Scientist: The target is a Clostridium phosphoesterase: MLIAVVSDTHRMNKFINLAKEAIKDADILIHLGDNIEDVEILERNFNGKVYAVAGNCDYSSKYPKEGIIEVCGKKIFYTHGDLYGVKSSINNIYYKGRELGADVVLFGHTHQQLIEKGEGVILMNPGSVSLPRLKGRYIGIIDIDDNGDIDTYLREIKE

The starting nanobody, numbered sequentially like the target, is: QLQLQESGPGLVKPSETLSLTCTVSGGSVIIEGYSLGWIRQPPGKGLEWIGDINDSGRTNYNPSLENRVTISVDTSKNQFSLKLSSVTAADTAVYYCARGSSTGILGSPGAVRGQGTLVTVSS

This is the structural model for those sequences.
């Protein structure tokens, strides 16, 4: 099971279309907000399931502020991150993930890609495909195999 | 090797202030790119983040504790501290000091953490 994670696309169609190519092989797309209208572009001709959350720059109630899904027996908590102060520290969202029994915690908002592994919880921020604040443009990939083993990595988007 | 050791009273009365000090040896208490902080484990429960302070002195506190927590650094003693005011029995826990990357998880397996000290809140 392959899950693609995209965040902070900010209505920049060039980079949204590049991300659209990068997600083609995924079974699930999760968009972490800023901005949720960009999901419409990403989901066209996408054959998998799509989940999304609203970011701090999203003013529509079409998507929730956070969500939980179960995939291959693994629990994934996803949110934009602004409600958890992720620009200042990832500890609040990490310990929230532990409280929820999450195997993976997804957030955005910082435009800075990150994968951190704690005790039984994997944190991932894919960064921003459109407005990265670190070198490179990425989407996140979560690969859950038939044994339930989770592999997480970043997939670079090249112009 | 960098080592962290908690010190302070093991018993605190309700409504009083819990005060703990973490002494850092084998390295400086302030290192660029690193944060210092406190976590705790109540009896029979998982770890709870209390707060941290980064290399520029900015603090971040758990919102559930925010109005009761102060974390500060004393570079002259190579120490940092926790004060938790107005304690109740719910604040009984093993308290750990830790250092980790400013972008990392405080108390993760890769972070440097003290051995922990039990603080009991009781009459």
């Amino acid at each position: 099971m392959l899950i693609a994670v995209v965040s902070d696309t900010h209505r920049m169609n060039k980079f949204i279309n590049l991300a659209k190519e990068a997600i083609k092989d995924a079974d699930i797309l999760i968009h972490l907000g800023d901005n949720i209208e960009d999901v419409e572009i990403l989901e066209r001709n996408f054959n998998g399931k799509v989940y999304a959350v609203a970011g701090n720059c999203d003013y529509s109630s079409k998507y929730p502020k956070e969500g939980i899904i179960e995939v291959c027996g693994k629990k994934i908590f996803y949110t934009h991150g602004d409600l958890y102060g992720v620009k200042s520290s990832i500890n609040n969202i990490y310990y929230k993930g532990r409280e929820l029994g999450a195997d993976v915690v997804l957030f955005g908002h910082t435009h800075q890609q990150l994968i951190e592994k704690g005790e039984g919880v994997i944190l991932m921020n894919p960064g921003s495909v459109s407005l990265p604040r670190l070198k490179g443009r990425y989407i996140g990939i979560i690969d859950i195999d038939d044994n339930g083993d989770i592999d997480t990595y970043l997939r670079e988007i090249k112009e | 090797q960098l080592q962290l050791q908690e010190s302070g009273p093991g018993l605190v009365k309700p409504s009083e202030t819990l005060s703990l000090t973490c002494t850092v040896s084998g390295g400086s208490v302030i290192i660029e790119g690193y944060s210092l902080g406190w976590i705790r484990q109540p009896p029979g429960k998982g770890l709870e983040w209390i707060g941290d302070i980064n290399d520029s002195g900015r603090t971040n506190y758990n919102p559930s504790l925010e109005n009761r927590v102060t974390i500060s650094v004393d570079t002259s003693k190579n120490q940092f501290s926790l004060k938790l005011s107005s304690v109740t029995a719910a604040d009984t826990a093993v308290y750990y000091c830790a250092r980790g990357s400013s972008t990392g998880i405080l108390g993760s397996p890769g972070a440097v953490r003290g051995q922990g000290t039990l603080v009991t809140v009781s009459s």

All structures and binding outcomes here are computed predictions, not measurements.

Is Asp52Gln in the binder's CDR2, with Thr103Phe and Gly104His in CDR3, a favourable change?

Colleague: The original residues only graze the target, around Ser89, Ile90, Asn91 and Glu116. The change is predicted to be highly unfavourable. No reliable pose emerges, perhaps because the larger side chains crowd the interface.

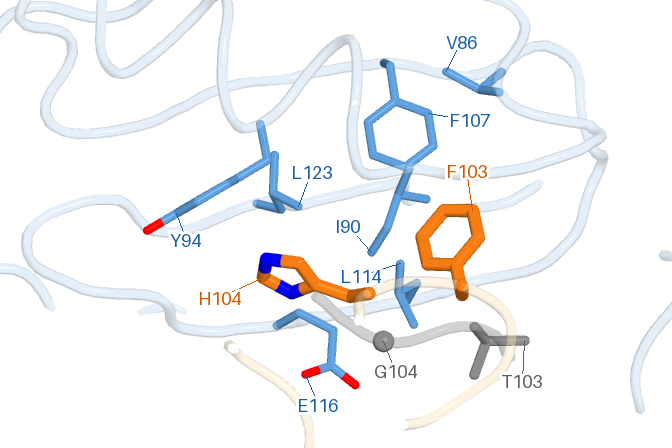
Thr103Phe and Gly104His are overlaid on the earlier pose near target Ile90, Leu114 and Glu116, with old side chains gray, new ones orange and target residues blue. The close-ups each come from a single predicted structure, whose polar contacts are dashed; the text goes by what most predictions agree on, which may be fewer bonds.

Scientist: With Ile30Ser and Ile31Val in CDR1, plus Gly104Thr, does the binder become less sticky?

Colleague: Neither isoleucine has a steady contact, and Gly104 brushes target Ile90, Asn91 and Glu116. The variant is predicted to be stickier and becomes the template for further mutations. Thr104 makes a backbone hydrogen bond to target Asn91, binder Ser102 bonds to target Ile90, and binder Thr103 meets target Leu114, although a bond to target Tyr95 goes. Thr104 may settle the loop, but its effect isn't isolated.

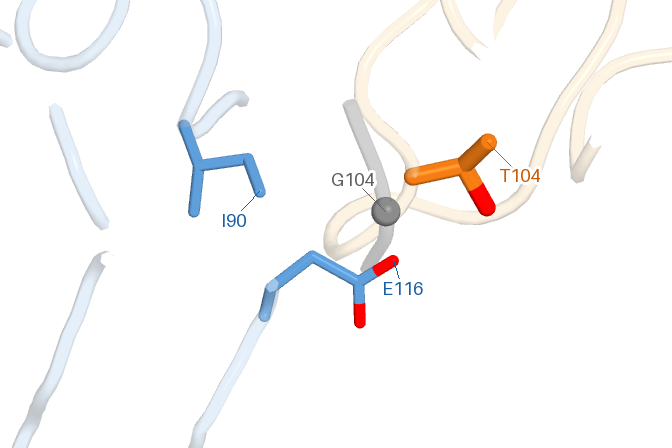
Gly104Thr is shown with target Ile90 and Glu116.

Scientist: Should Ser35Arg in CDR1, with Thr104Gln and Gly107Phe in CDR3, go into affinity maturation?

Colleague: Ser35 and Gly107 skim target Ser88 and Tyr95 respectively, while Thr104 bonds to Asn91. No, the set seems to undermine predicted binding severely. Arg35 bonds to the target's Ser88 backbone, Gln104 keeps the Asn91 bond, and Phe107 hardly reaches Tyr95. These contacts don't explain the loss.

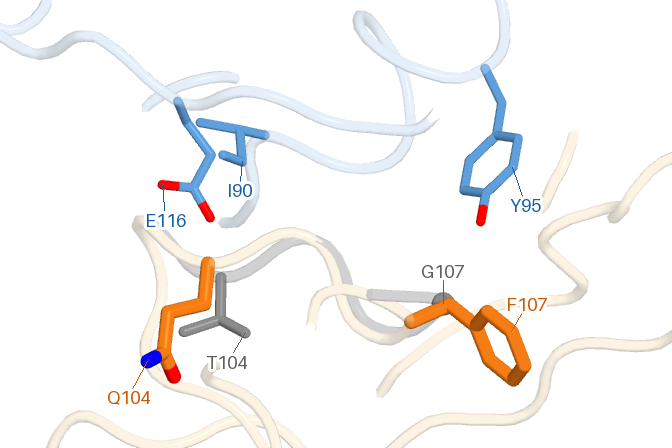
Thr104Gln and Gly107Phe are shown with target Ile90, Tyr95 and Glu116.

Scientist: Do Thr104Gln, Ile105Val and Gly107Phe leave binding unchanged?

Colleague: In the template's CDR3, Ile105 rests against target Tyr94, Glu116 and Leu123, between Thr104 at Asn91 and Gly107 near Tyr95. No, predicted binding goes down. Val105 gains a backbone bond to target Glu116, but those from binder positions 102 and 104 to Ile90 and Asn91 disappear. Phe107 adds bulk with little contact, which may be the liability.

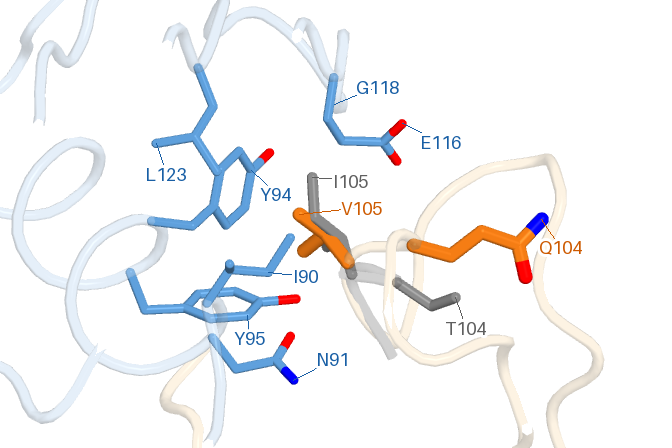
Ile105Val and Thr104Gln are shown with target Ile90, Asn91, Tyr94 and Glu116.

Scientist: Do Ser35Tyr, Ile105Val and Leu106Ile give better affinity than the template has?

Colleague: Ser35 lies near target Ser88, Ile105 sits on the Tyr94 patch, and Leu106 holds Asn91 through packing and a backbone bond. Predicted affinity is about equal, so the template stays. Tyr35 bonds to target Asn91, Val105 to Glu116, and Ile106 to Asn91 and Tyr95. Losing the backbone bonds at binder positions 102 and 104 may offset the gains.

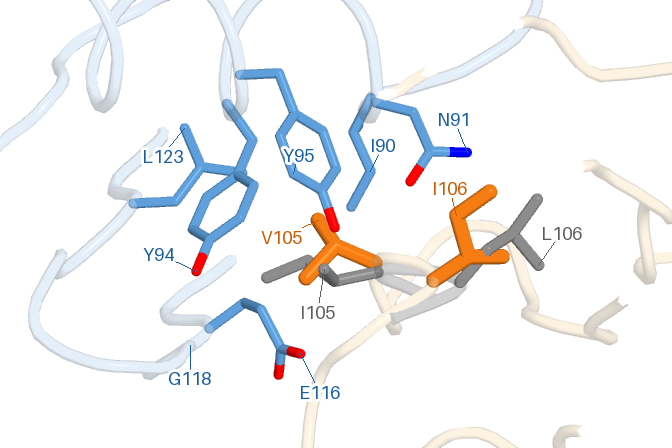
Ile105Val and Leu106Ile are shown with target Asn91, Tyr94, Tyr95 and Glu116.

Scientist: Is Asn54Tyr in CDR2, with Ile105Trp and Gly107Tyr, favourable?

Colleague: Asn54 and Gly107 lightly touch target Ser88 and Tyr95, while Ile105 lies against Tyr94, Glu116 and Leu123. The prediction is strongly unfavourable, with no dependable pose. Three new aromatic side chains may be more than this surface accommodates.

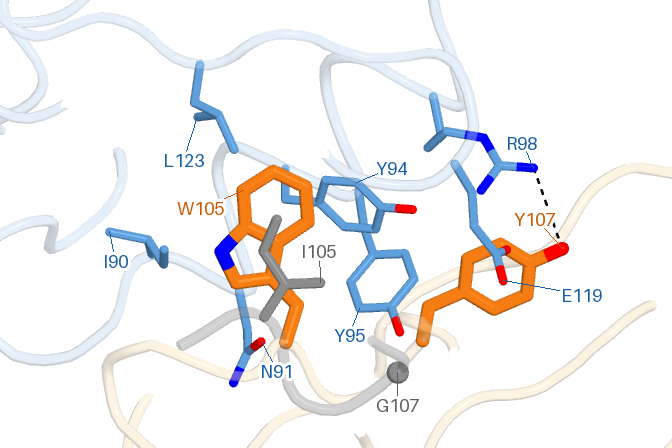
Ile105Trp and Gly107Tyr are shown with target Tyr94, Tyr95 and Arg98.

Scientist: With Arg58Thr and Asn60His in CDR2, plus Thr103Trp, is the binder less sticky?

Colleague: Arg58 and Asn60 sit loosely by target Ser88, and Thr103 leans on Leu114. Yes, it is predicted to be far less sticky. Its placement becomes uncertain; possibly tryptophan is too large for threonine's spot.

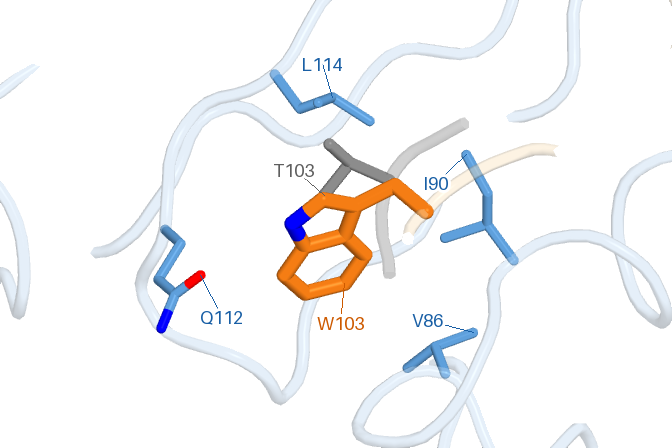
Thr103Trp is shown with target Val86, Ile90, Gln112 and Leu114.

Scientist: Should Asp52Leu, Thr104Gln and Ile105Ser go into maturation?

Colleague: Asp52 hydrogen-bonds to target Ser89, Thr104 bonds to Asn91, and Ile105 covers the Tyr94 patch. No, they appear to weaken modelled binding greatly, leaving no trustworthy pose. Leucine's side chain cannot hydrogen-bond and serine offers little nonpolar surface, so both may mismatch their surroundings.

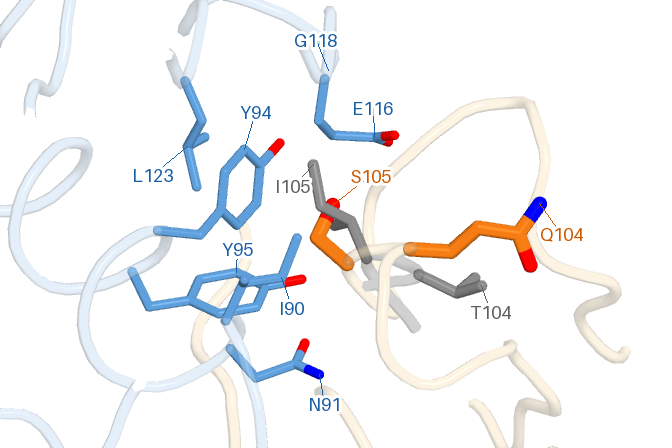
Ile105Ser and Thr104Gln are shown with target Ile90, Asn91, Tyr94 and Leu123.

Scientist: Do Ser102Gln, Thr103Ser and Leu106Ile, all in CDR3, leave binding unchanged?

Colleague: Ser102 pairs backbone to backbone with target Ile90, Thr103 contacts Leu114, and Leu106 holds Asn91. No, computed binding falls. Ile106 keeps target Asn91 and adds a bond to Tyr95, but Gln102 and Ser103 make only glancing contact, and binder Thr104 loses its bond. The missing threonine methyl at 103 may loosen this stretch.

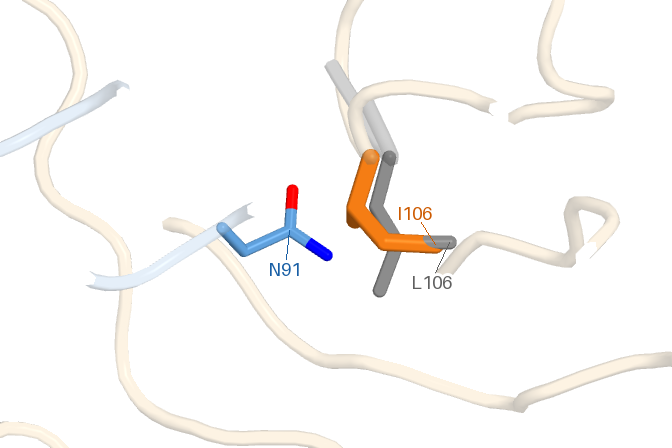
Leu106Ile is shown with target Asn91.

Scientist: Do Asp52Glu, Leu106Ile and Gly107Ile improve on the template's affinity?

Colleague: Asp52 and Leu106 bond to target Ser89 and Asn91 respectively, and Gly107 grazes Tyr95. No, predicted affinity is much poorer, and no clear pose forms. Ile106 appeared in a neutral variant, so glutamate's extra length or the bulk at 107 seems likelier to be responsible.

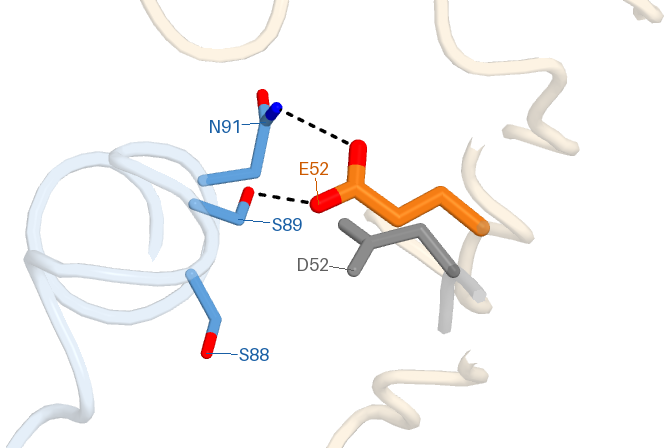
Asp52Glu is shown with target Ser88, Ser89 and Asn91.

Scientist: Are Ile105Met, Leu106Gln and Gly107Leu favourable for binding?

Colleague: Ile105 contacts target Tyr94, Glu116 and Leu123, Leu106 holds Asn91, and Gly107 just reaches Tyr95. They are predicted to be very unfavourable. The binder finds no convincing position, perhaps because replacing two branched hydrophobic residues and a flexible glycine reshapes the loop.

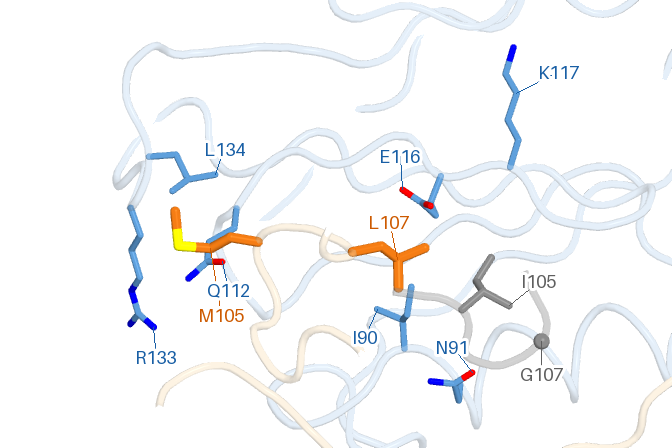
Ile105Met and Gly107Leu are overlaid on the earlier pose, with target Ile90, Asn91 and Glu116.

Scientist: With Ser35Arg, Thr104Gln and Ile105Val, does the binder lose stickiness?

Colleague: Ser35 scarcely meets target Ser88, Thr104 bonds to Asn91, and Ile105 rests on Tyr94, Glu116 and Leu123. No, it is predicted to be far stickier, and this becomes the template. Arg35 bonds to the target's Ser88 backbone and lies against Ser89. Val105 nestles among target Ile90, Tyr94, Tyr95 and Glu116, with a backbone bond to the last. Binder Asp52 adds a bond to target Asn91, which Gln104 now only brushes.

Arginine's reach and valine's compact shape may work together. Each appeared with Gln104 in a losing variant containing Phe107, which casts suspicion on that phenylalanine without isolating it.

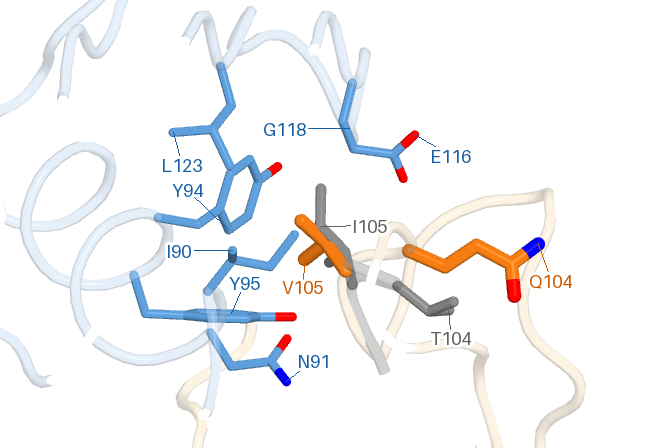
Ile105Val and Thr104Gln are shown with target Ile90, Tyr94, Tyr95 and Glu116.

Scientist: Should Arg35Lys, Asp52Leu and Thr103Asn go into maturation?

Colleague: Arg35 bonds to target Ser88, Asp52 bonds to Ser89 and Asn91, and Thr103 touches Leu114. No, they are expected to damage binding badly. No pose is reliable, plausibly because leucine removes the aspartate's hydrogen bonds and lysine imitates arginine imperfectly.

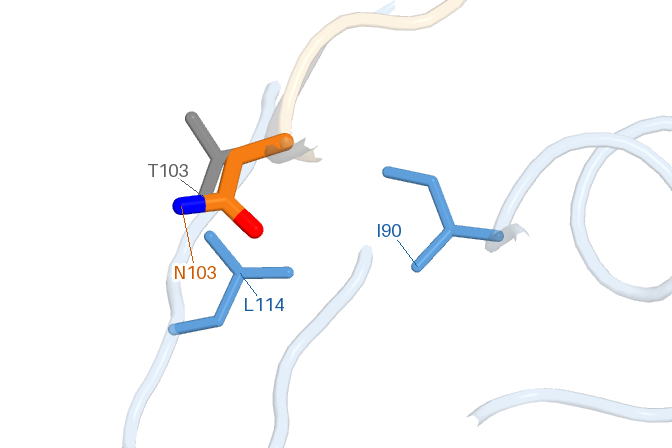
Thr103Asn is shown with target Ile90 and Leu114.

Scientist: Do Arg35Ser, Gly100His and Gln104Thr leave binding as it is?

Colleague: Arg35 engages target Ser88 and Ser89, Gly100 in CDR3 has no lasting contact, and Gln104 skims Ile90, Asn91 and Glu116. No, predicted binding drops sharply, without a settled pose. The previous template docked with Ser35 and Thr104, so beyond the loss of arginine, His100 may distort the loop.

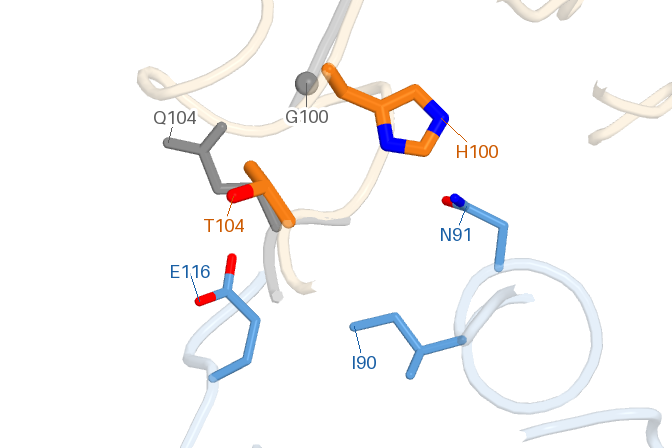
Gln104Thr and Gly100His are shown with target Ile90, Asn91 and Glu116.

Scientist: Do Arg35Pro, Arg58Asp and Gly107Asp give better affinity than the template?

Colleague: Both arginines hydrogen-bond to target Ser88, while Gly107 lies loosely by Tyr95 and Glu119. No, computed affinity is far poorer. Both bonds vanish, as does binder Val105's bond to target Glu116. Asp107 forms a salt bridge with target Arg98 and bonds to Tyr94 and the Glu119 backbone, but sits near Glu119's negative charge. That repulsion and the lost bonds probably outweigh the gains.

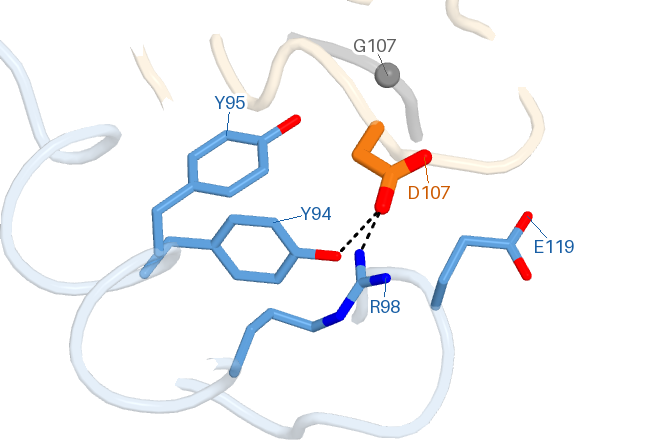
Gly107Asp is shown with target Tyr94, Tyr95, Arg98 and Glu119.

Scientist: Which design is best overall?

Colleague: The template carrying Ile30Ser, Ile31Val, Ser35Arg, Gly104Gln and Ile105Val, which has a confidently modelled interface and is predicted to bind far better than the start: QLQLQESGPGLVKPSETLSLTCTVSGGSVSVEGYRLGWIRQPPGKGLEWIGDINDSGRTNYNPSLENRVTISVDTSKNQFSLKLSSVTAADTAVYYCARGSSTQVLGSPGAVRGQGTLVTVSS

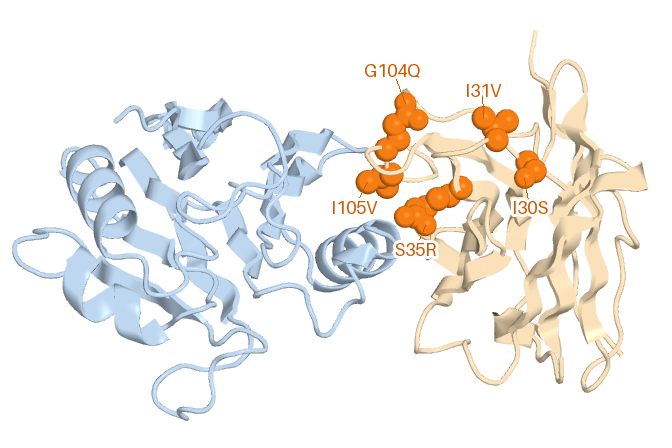
The final complex shows the target in pale blue and the binder in pale orange, with side chains that differ from the start as orange spheres.

Scientist: What does this target want from a binder?

Colleague: The predictions favour polar partners for target Ser88, Ser89 and Asn91, supplied by binder Arg35, Asp52, Arg58 and Asn60. They also favour a compact hydrophobic residue at binder position 105, against target Ile90, Tyr94 and Tyr95. Around these, the binder's framework Trp49 covers target Asn91, Asn92 and Tyr95, its Thr103 meets Leu114, its Leu106 makes backbone bonds to Asn91 and Tyr95, and its Ser108 bonds to Glu116.

They disfavour replacing binder Asp52, Thr103 or Gly107, or putting tryptophan, methionine or serine at 105. Every such variant fares worse, although each carries other mutations too, so no single one can take all the blame.